Biochemist: The target is an Asp23/Gls24 family envelope stress response protein from Lachnospiraceae.

Target sequence: MAENTFTVEEGVTVTDEVMAAIAGLAASDVEGISYIGNGLTRENISHAGASKLSKGIHIIREEDGSITVRLAVVLKYGYEVPKVCHEIQEKVKTNVTNMTGIQVKEVDIRIASVEVNSTGEQA

Starting minibinder sequence: NDPAESIRRFLRRFLRFLKDALDRDDEDAIRLFLATARFALRVFERNGGVGPDLLEEAREVMREAEEKLRRMEQ

Co-folded model of the target and the binder:
Amino acid sequence: MAENTFTVEEGVTVTDEVMAAIAGLAASDVEGISYIGNGLTRENISHAGASKLSKGIHIIREEDGSITVRLAVVLKYGYEVPKVCHEIQEKVKTNVTNMTGIQVKEVDIRIASVEVNSTGEQA
Amino acid sequence: NDPAESIRRFLRRFLRFLKDALDRDDEDAIRLFLATARFALRVFERNGGVGPDLLEEAREVMREAEEKLRRMEQ
């Protein structure tokens, strides 16, 4: 439990779960994401508990007190992958730092898949 | 751009999520978004960027969530 928390200042800590919620909300606002992890979307992220968030959002503590946020995503068909990933990285870095004061060293995006066009998917 | 406005926007969204979770009696979501709102509120109090109306609303919703969680653990 202690290694799952970050001390922001005396008597104030933040958990990995709280940081994952901030990161997930920030990422879910980016156009081009179909879902995060095992099905987190902008519409259902309010239904997520810590267990569901941990399937696709990982907080890694760096030696210098900063964090790396690792995201697993499925992207929508028809979007420019590098552009979507850049927007995710910027949104997550900015929002996590604004809310927690913790520096985000890196946002590492794993693209699990890109959705196929449903009209062109059938054989 | 404005850090204070960004913080207010996040607090409003987290409170909305917490209210929705309360309406559904979703214990896991209530716990998560109560923890998130608590943290956001501590950040806001330290920085002084939250207006008195939003601060009062946040405390009221959080109190409701704490009471509901207490009842659910029985």
């Amino acid at each position: 439990m202690a290694e799952n928390t970050f001390t922001v200042e005396e008597g104030v800590t933040v958990t990995d779960e709280v940081m994952a919620a901030i990161a997930g909300l920030a990422a879910s606002d980016v156009e081009g994401i179909s879902y995060i992890g095992n099905g987190l979307t902008r519409e259902n992220i309010s239904h997520a508990g810590a267990s569901k968030l941990s399937k696709g959002i990982h907080i890694i503590r760096e030696e210098d007190g900063s964090i790396t946020v690792r995201l697993a995503v499925v992207l929508k068909y028809g979007y420019e992958v590098p552009k979507v990933c850049h927007e995710i990285q910027e949104k997550v870095k900015t929002n996590v730092t604004n809310m927690t004061g913790i520096q985000v060293k890196e946002v590492d995006i794993r693209i699990a898949s890109v959705e196929v066009n449903s009209t062109g998917e059938q054989a | 751009n404005d850090p204070a406005e960004s913080i207010r926007r996040f607090l409003r969204r987290f409170l909305r999520f917490l209210k929705d979770a309360l309406d559904r009696d979703d214990e896991d979501a209530i716990r998560l978004f109560l923890a998130t709102a608590r943290f956001a509120l501590r950040v806001f109090e330290r920085n002084g960027g939250v207006g008195p109306d939003l601060l009062e609303e946040a405390r009221e919703v959080m109190r409701e969530a704490e009471e509901k969680l207490r009842r659910m653990e029985q």

Structural biologist: Every structure and binding outcome we discuss is predicted by computation rather than measured.

Biochemist: What happens with the binder edits L32->F and F44->I together?

Structural biologist: The predicted effect is negative, so the starting design remains the parent sequence. Binder L32 nestles against the target's E17, A21, G49 and L53, while F44 makes no consistent contact. The variant cannot be placed reliably on the target. A rigid ring may fit poorly where leucine sits, but either edit could be responsible.

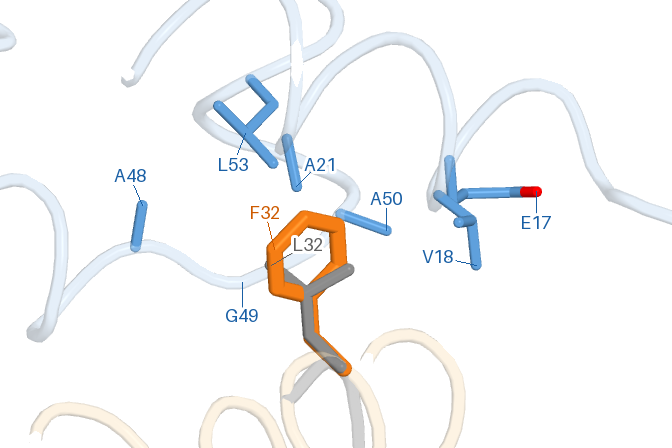
L32->F near target E17, A21, G49 and L53, with the old side chain gray, the new one orange and target residues blue. Throughout, dashed lines are the polar contacts of just the one model drawn; only those that persist from model to model count as bonds in the text.

Biochemist: What about N1->S?

Structural biologist: Its predicted effect is positive, and S1 enters the parent sequence. Neither residue holds a steady contact from this terminal loop, and binder L32 loses touch with target A21, so the contacts do not explain the gain.

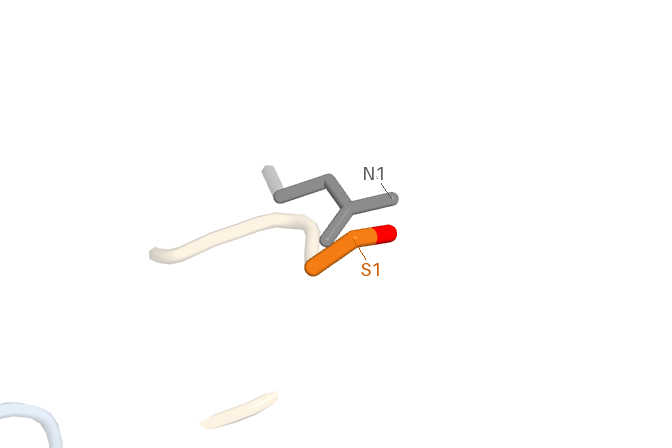
N1->S, with no target residue near enough to show.

Biochemist: How does I7->L fare?

Structural biologist: The predicted effect is strongly negative. I7, in the binder's first helix, rests against target M99, and with leucine no dependable complex emerges. The two are equally large and hydrophobic, so the position of the branch may be what matters.

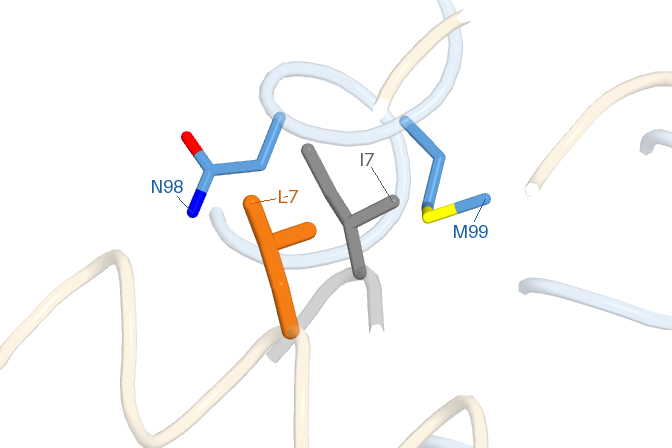
I7->L beside target N98 and M99.

Biochemist: And A29->W with R46->H?

Structural biologist: The pair has a large negative predicted effect. In the binder's second helix, A29 grazes target S46 and A48, and R46 forms a salt bridge with target E9. The variant's placement is uncertain. Tryptophan could crowd the surface, and the shorter, mostly neutral histidine would struggle to replace the bridge, but this trial cannot separate them.

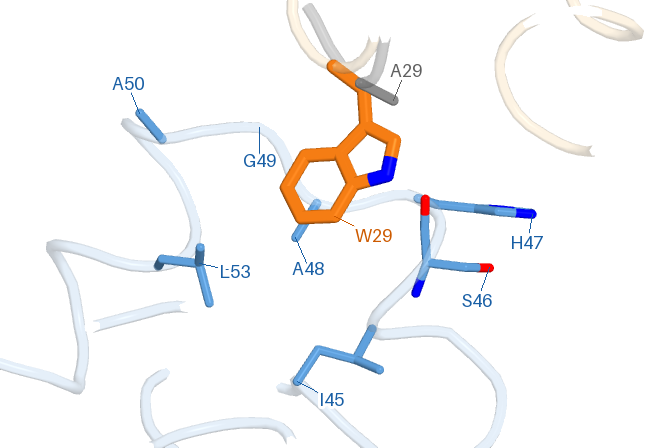
A29->W near target S46, H47 and A48.

Biochemist: What comes of P3->A with F17->P?

Structural biologist: The predicted effect is sharply negative, with no settled binding arrangement. Binder P3 only brushes target N98, whereas F17 lies against target L25, I45 and S46. Proline lacks a backbone amide hydrogen and disrupts helices, so introducing it within the first helix is the likelier cause.

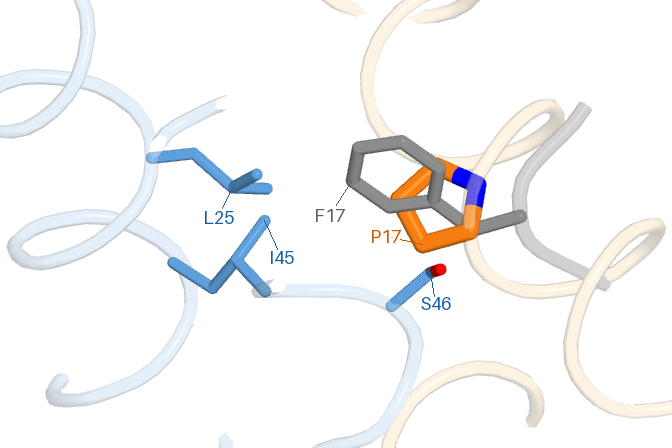
F17->P beside target L25, I45 and S46.

Biochemist: What does F39->H do?

Structural biologist: It has a strongly negative predicted effect. F39, on the binder's second helix, sits among the target's V8, V12, V14, V18, M99 and T100. Histidine gives no trustworthy complex. It keeps a ring, but its polar nitrogens are probably ill suited to such a greasy pocket.

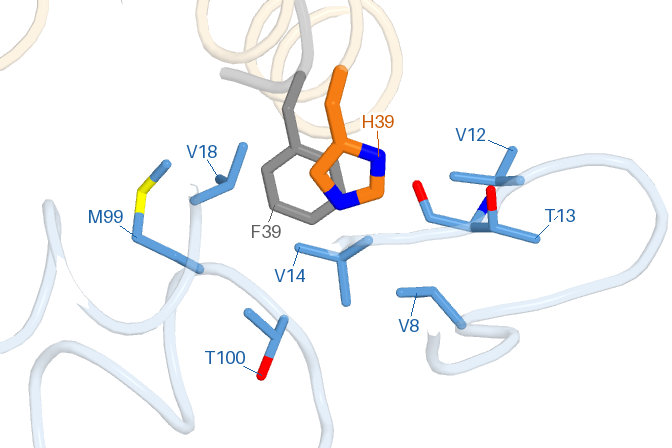
F39->H among target V8, V12, V14, V18, M99 and T100.

Biochemist: How about S6->A with F17->H?

Structural biologist: Together their predicted effect is very negative, and the binder's position becomes uncertain. Its S6 has only glancing contact with target N95 and N98. I suspect the larger cost is putting a polar ring where F17 covers the hydrophobic L25 and I45 of the target, though neither edit is isolated.

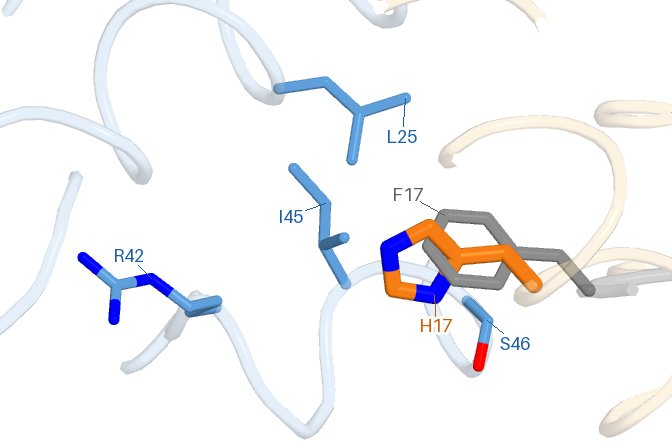
F17->H near target L25, I45 and S46.

Biochemist: And S6->N with F33->L?

Structural biologist: The predicted effect is heavily negative. Binder S6 lies at the edge of target N95 and N98, and F33, in the second helix, leans on target S46. The variant has no reliable placement. Leucine may not replace the ring's broad face, but asparagine also favors helices poorly and could contribute.

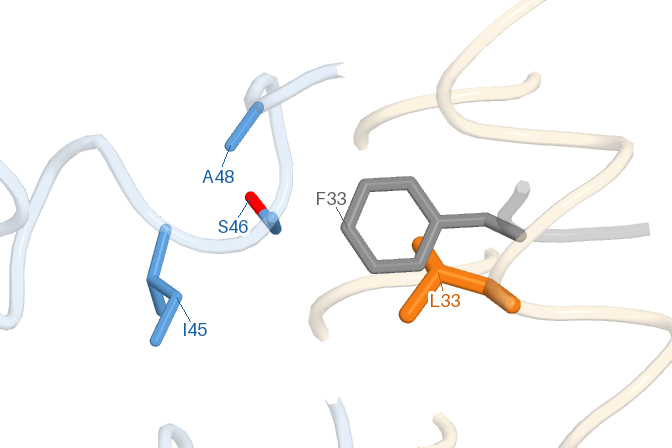
F33->L near target I45, S46 and A48.

Biochemist: What is the result of V43->M?

Structural biologist: A large positive predicted effect, and M43 joins S1 in the parent sequence. Valine at this position in the second helix scarcely reaches target M99, while methionine settles against target V8. Its longer, flexible side chain plausibly extends the hydrophobic patch around binder F39, and it also suits a helix better than valine.

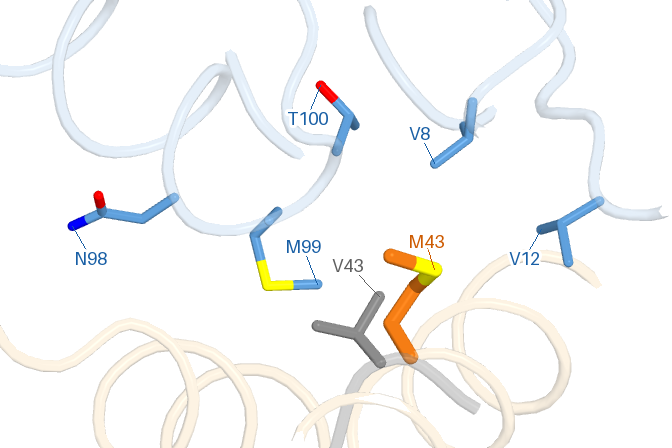
V43->M near target V8, V12 and M99.

Biochemist: What about S6->Q?

Structural biologist: The predicted effect is about neutral, so the parent sequence keeps S6. Serine skims target N95, N98 and M99, whereas glutamine hydrogen-bonds to N95 and N98. Those bonds may merely replace bonds to water, which would explain the lack of gain.

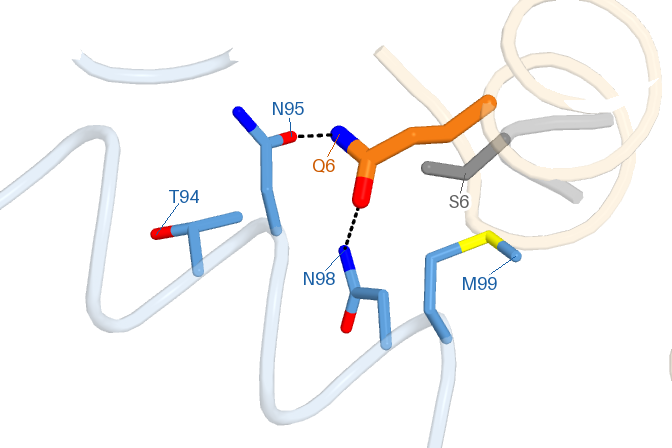
S6->Q beside target N95, N98 and M99.

Biochemist: How does R24->K turn out?

Structural biologist: Strongly negative in its predicted effect. R24, in the binder's first helix, lies against target H47, and lysine yields no convincing complex. Since the charge is conserved, arginine's reach or its flat guanidinium group, which can stack and donate hydrogen bonds, probably matters.

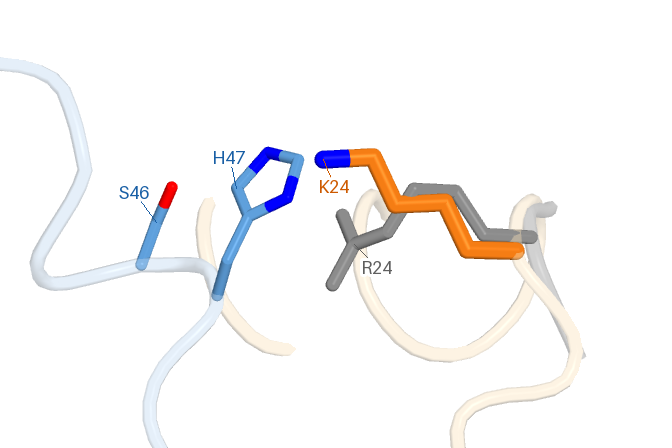
R24->K beside target S46 and H47.

Biochemist: And F39->Q with R46->V?

Structural biologist: Their predicted effect is severely negative, leaving the binding arrangement unresolved. Binder F39 contacts target V8, V14, V18 and T100, while R46 touches target V12 and pairs with E9. Glutamine brings polarity to the pocket, as histidine does, and valine cannot form a salt bridge. Either or both could account for it.

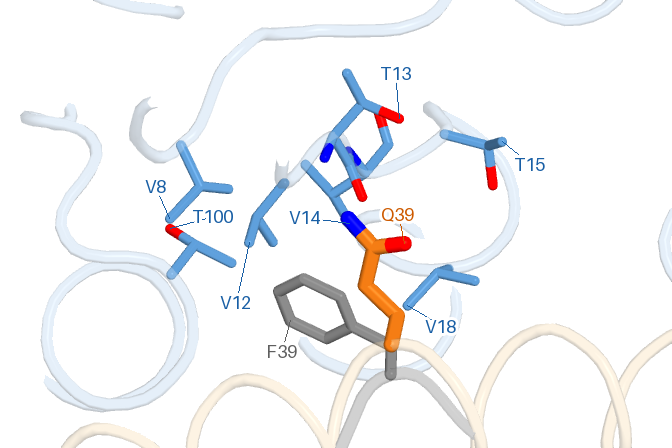
F39->Q among target V8, V14, V18 and T100.

Biochemist: What happens with F33->L and R46->E?

Structural biologist: The predicted effect is large and negative, and the binder has no clear position. Leucine removes the ring that rests on target S46, and glutamate puts a negative charge where R46 pairs with target E9. Repulsion is plausible, but F33->L appears in another unfavorable pair, so charge reversal cannot take all the blame.

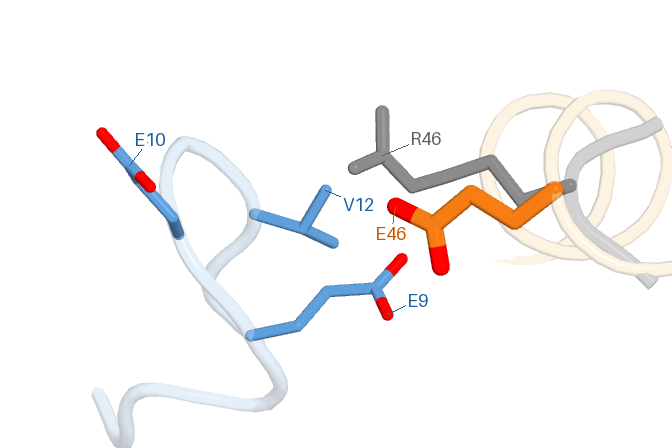
R46->E near target E9, E10 and V12.

Biochemist: How about P3->V with F17->M?

Structural biologist: The predicted effect is essentially nil, and neither is kept. Binder V3 brushes target N98 just as proline does. M17 retains the phenylalanine's contacts with target L25 and S46, though not I45. Alongside the proline and histidine trials, this suggests that position 17 needs a hydrophobic, helix-compatible residue, not necessarily an aromatic one.

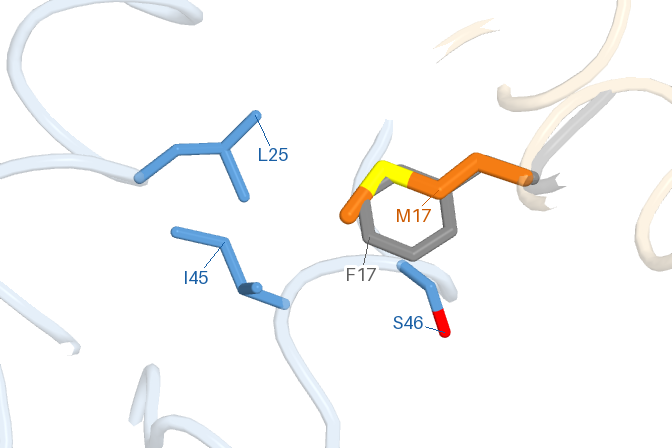
F17->M beside target L25, I45 and S46.

Biochemist: What does R46->K do?

Structural biologist: Its predicted effect is neutral, and R46 stays. Lysine preserves the salt bridge to target E9 and the contact with V12, while binder F39 picks up target T13. Unlike position 24, this site seems content with either long, positively charged side chain.

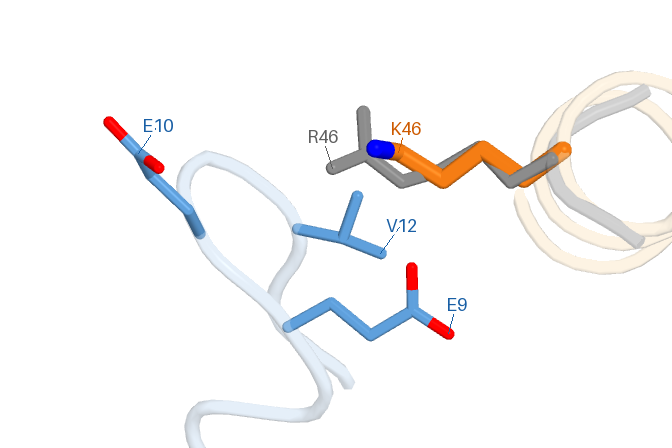
R46->K near target E9, E10 and V12.

Biochemist: And I7->T with R13->E?

Structural biologist: There is little predicted effect either way, so the parent sequence stands. Binder T7 still meets target M99. Threonine branches at the beta carbon like isoleucine, which may be why it is tolerated where leucine is not. Further along the first helix, R13 gives up its salt bridge with target D29, and E13 lies against target L25. That bridge looks dispensable, unless the edits offset each other.

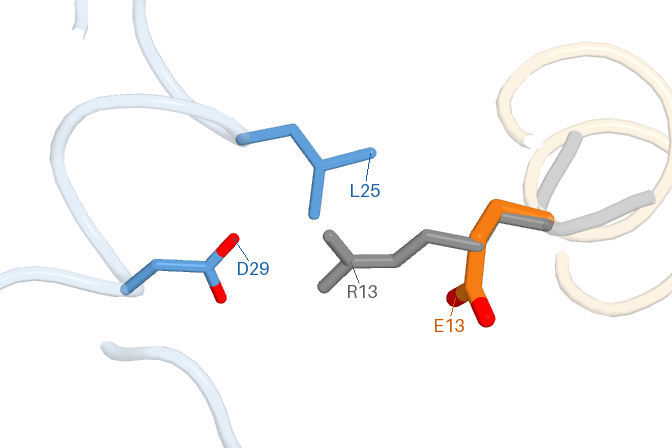
R13->E near target L25 and D29.

Biochemist: What comes of D26->E with T36->A?

Structural biologist: The predicted effect is positive, and both pass into the parent sequence. In the loop between the binder's helices, D26 hardly reaches target H47, while the longer glutamate rests against it and forms a hydrogen bond. A36, in the second helix, keeps threonine's contact with target V18 and is a better helix former. Elsewhere, binder P3 now lies against target N98, S6 hydrogen-bonds to N98, and R9 to target N95. The binder may seat a little differently, but neither edit can be credited alone.

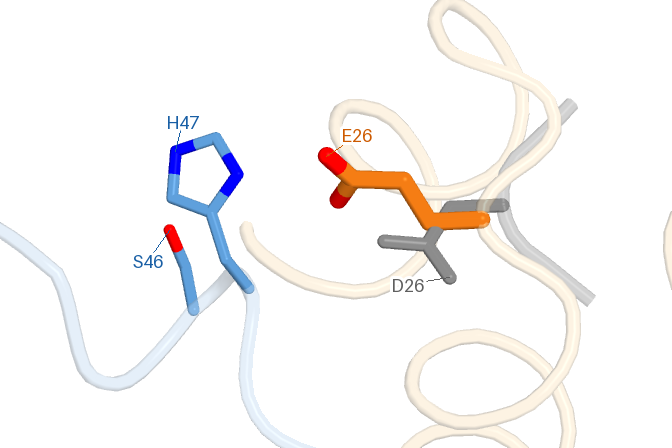
D26->E beside target S46 and H47.

Biochemist: How do R24->K and A40->L fare together?

Structural biologist: They have a strongly negative predicted effect. Binder R24 both contacts and hydrogen-bonds to target H47, and A40, in the second helix, just grazes target M99. No dependable complex is predicted for the variant. R24->K is damaging by itself in the earlier trial, so this says little about leucine at 40.

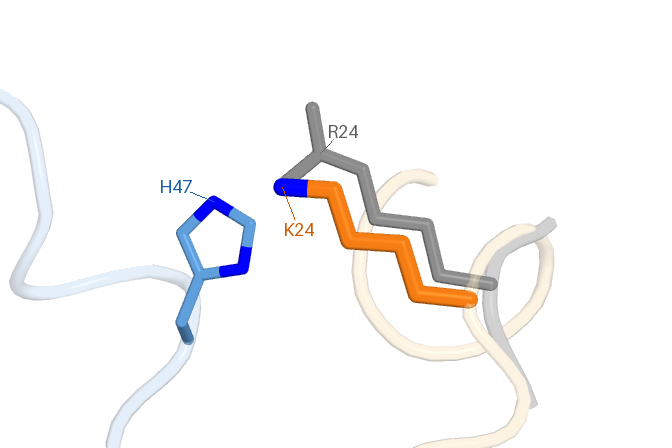
R24->K beside target H47.

Biochemist: What about F44->Y?

Structural biologist: The predicted effect is negligible, and F44 stays. Neither ring makes a lasting contact with the target from this spot in the second helix, so the added hydroxyl apparently has nothing to offer the interface.

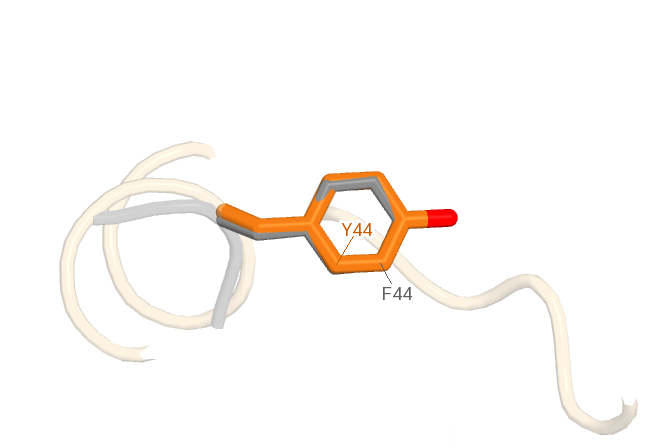
F44->Y, with no target residue near enough to show.

Biochemist: Which design is best overall?

Structural biologist: The one carrying N1->S, D26->E, T36->A and V43->M. It is predicted to be far better than the start, with a confidently modelled interface, in which the backbone of binder S1 now hydrogen-bonds to target N98.

Final sequence: SDPAESIRRFLRRFLRFLKDALDRDEEDAIRLFLAAARFALRMFERNGGVGPDLLEEAREVMREAEEKLRRMEQ

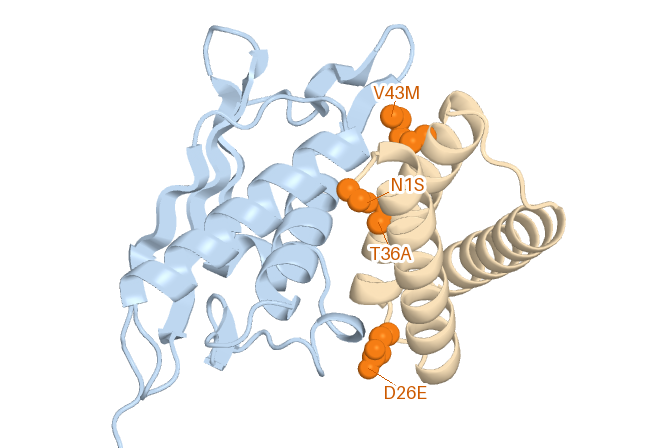
The final complex, with the target pale blue, the binder pale orange and side chains that differ from the start as orange spheres.

Biochemist: So what does this target want from a binder?

Structural biologist: The predictions favor two helices presenting a broad hydrophobic face. On the second, that means phenylalanine at 39 in the target's valine-rich pocket and methionine at 43 reaching target V8, with L32, F33 and a small A36 alongside. On the first, they favor a beta-branched residue at 7 against target M99, and phenylalanine or methionine at 17 against target L25. Binder F10 and F14 cover target I22 and L25, although no trial tests them.

Around that face, the predictions favor arginine at 24 and probably glutamate at 26, both engaging target H47, and arginine or lysine at 46 opposite target E9. The extra hydrogen bonds from glutamine at 6 bring no predicted gain. They argue against a polar residue at 39, leucine at 7 and lysine at 24. Less certainly, since these come from paired edits, avoid proline or histidine at 17, added bulk at 29 or 32, leucine at 33, and losing the positive charge at 46.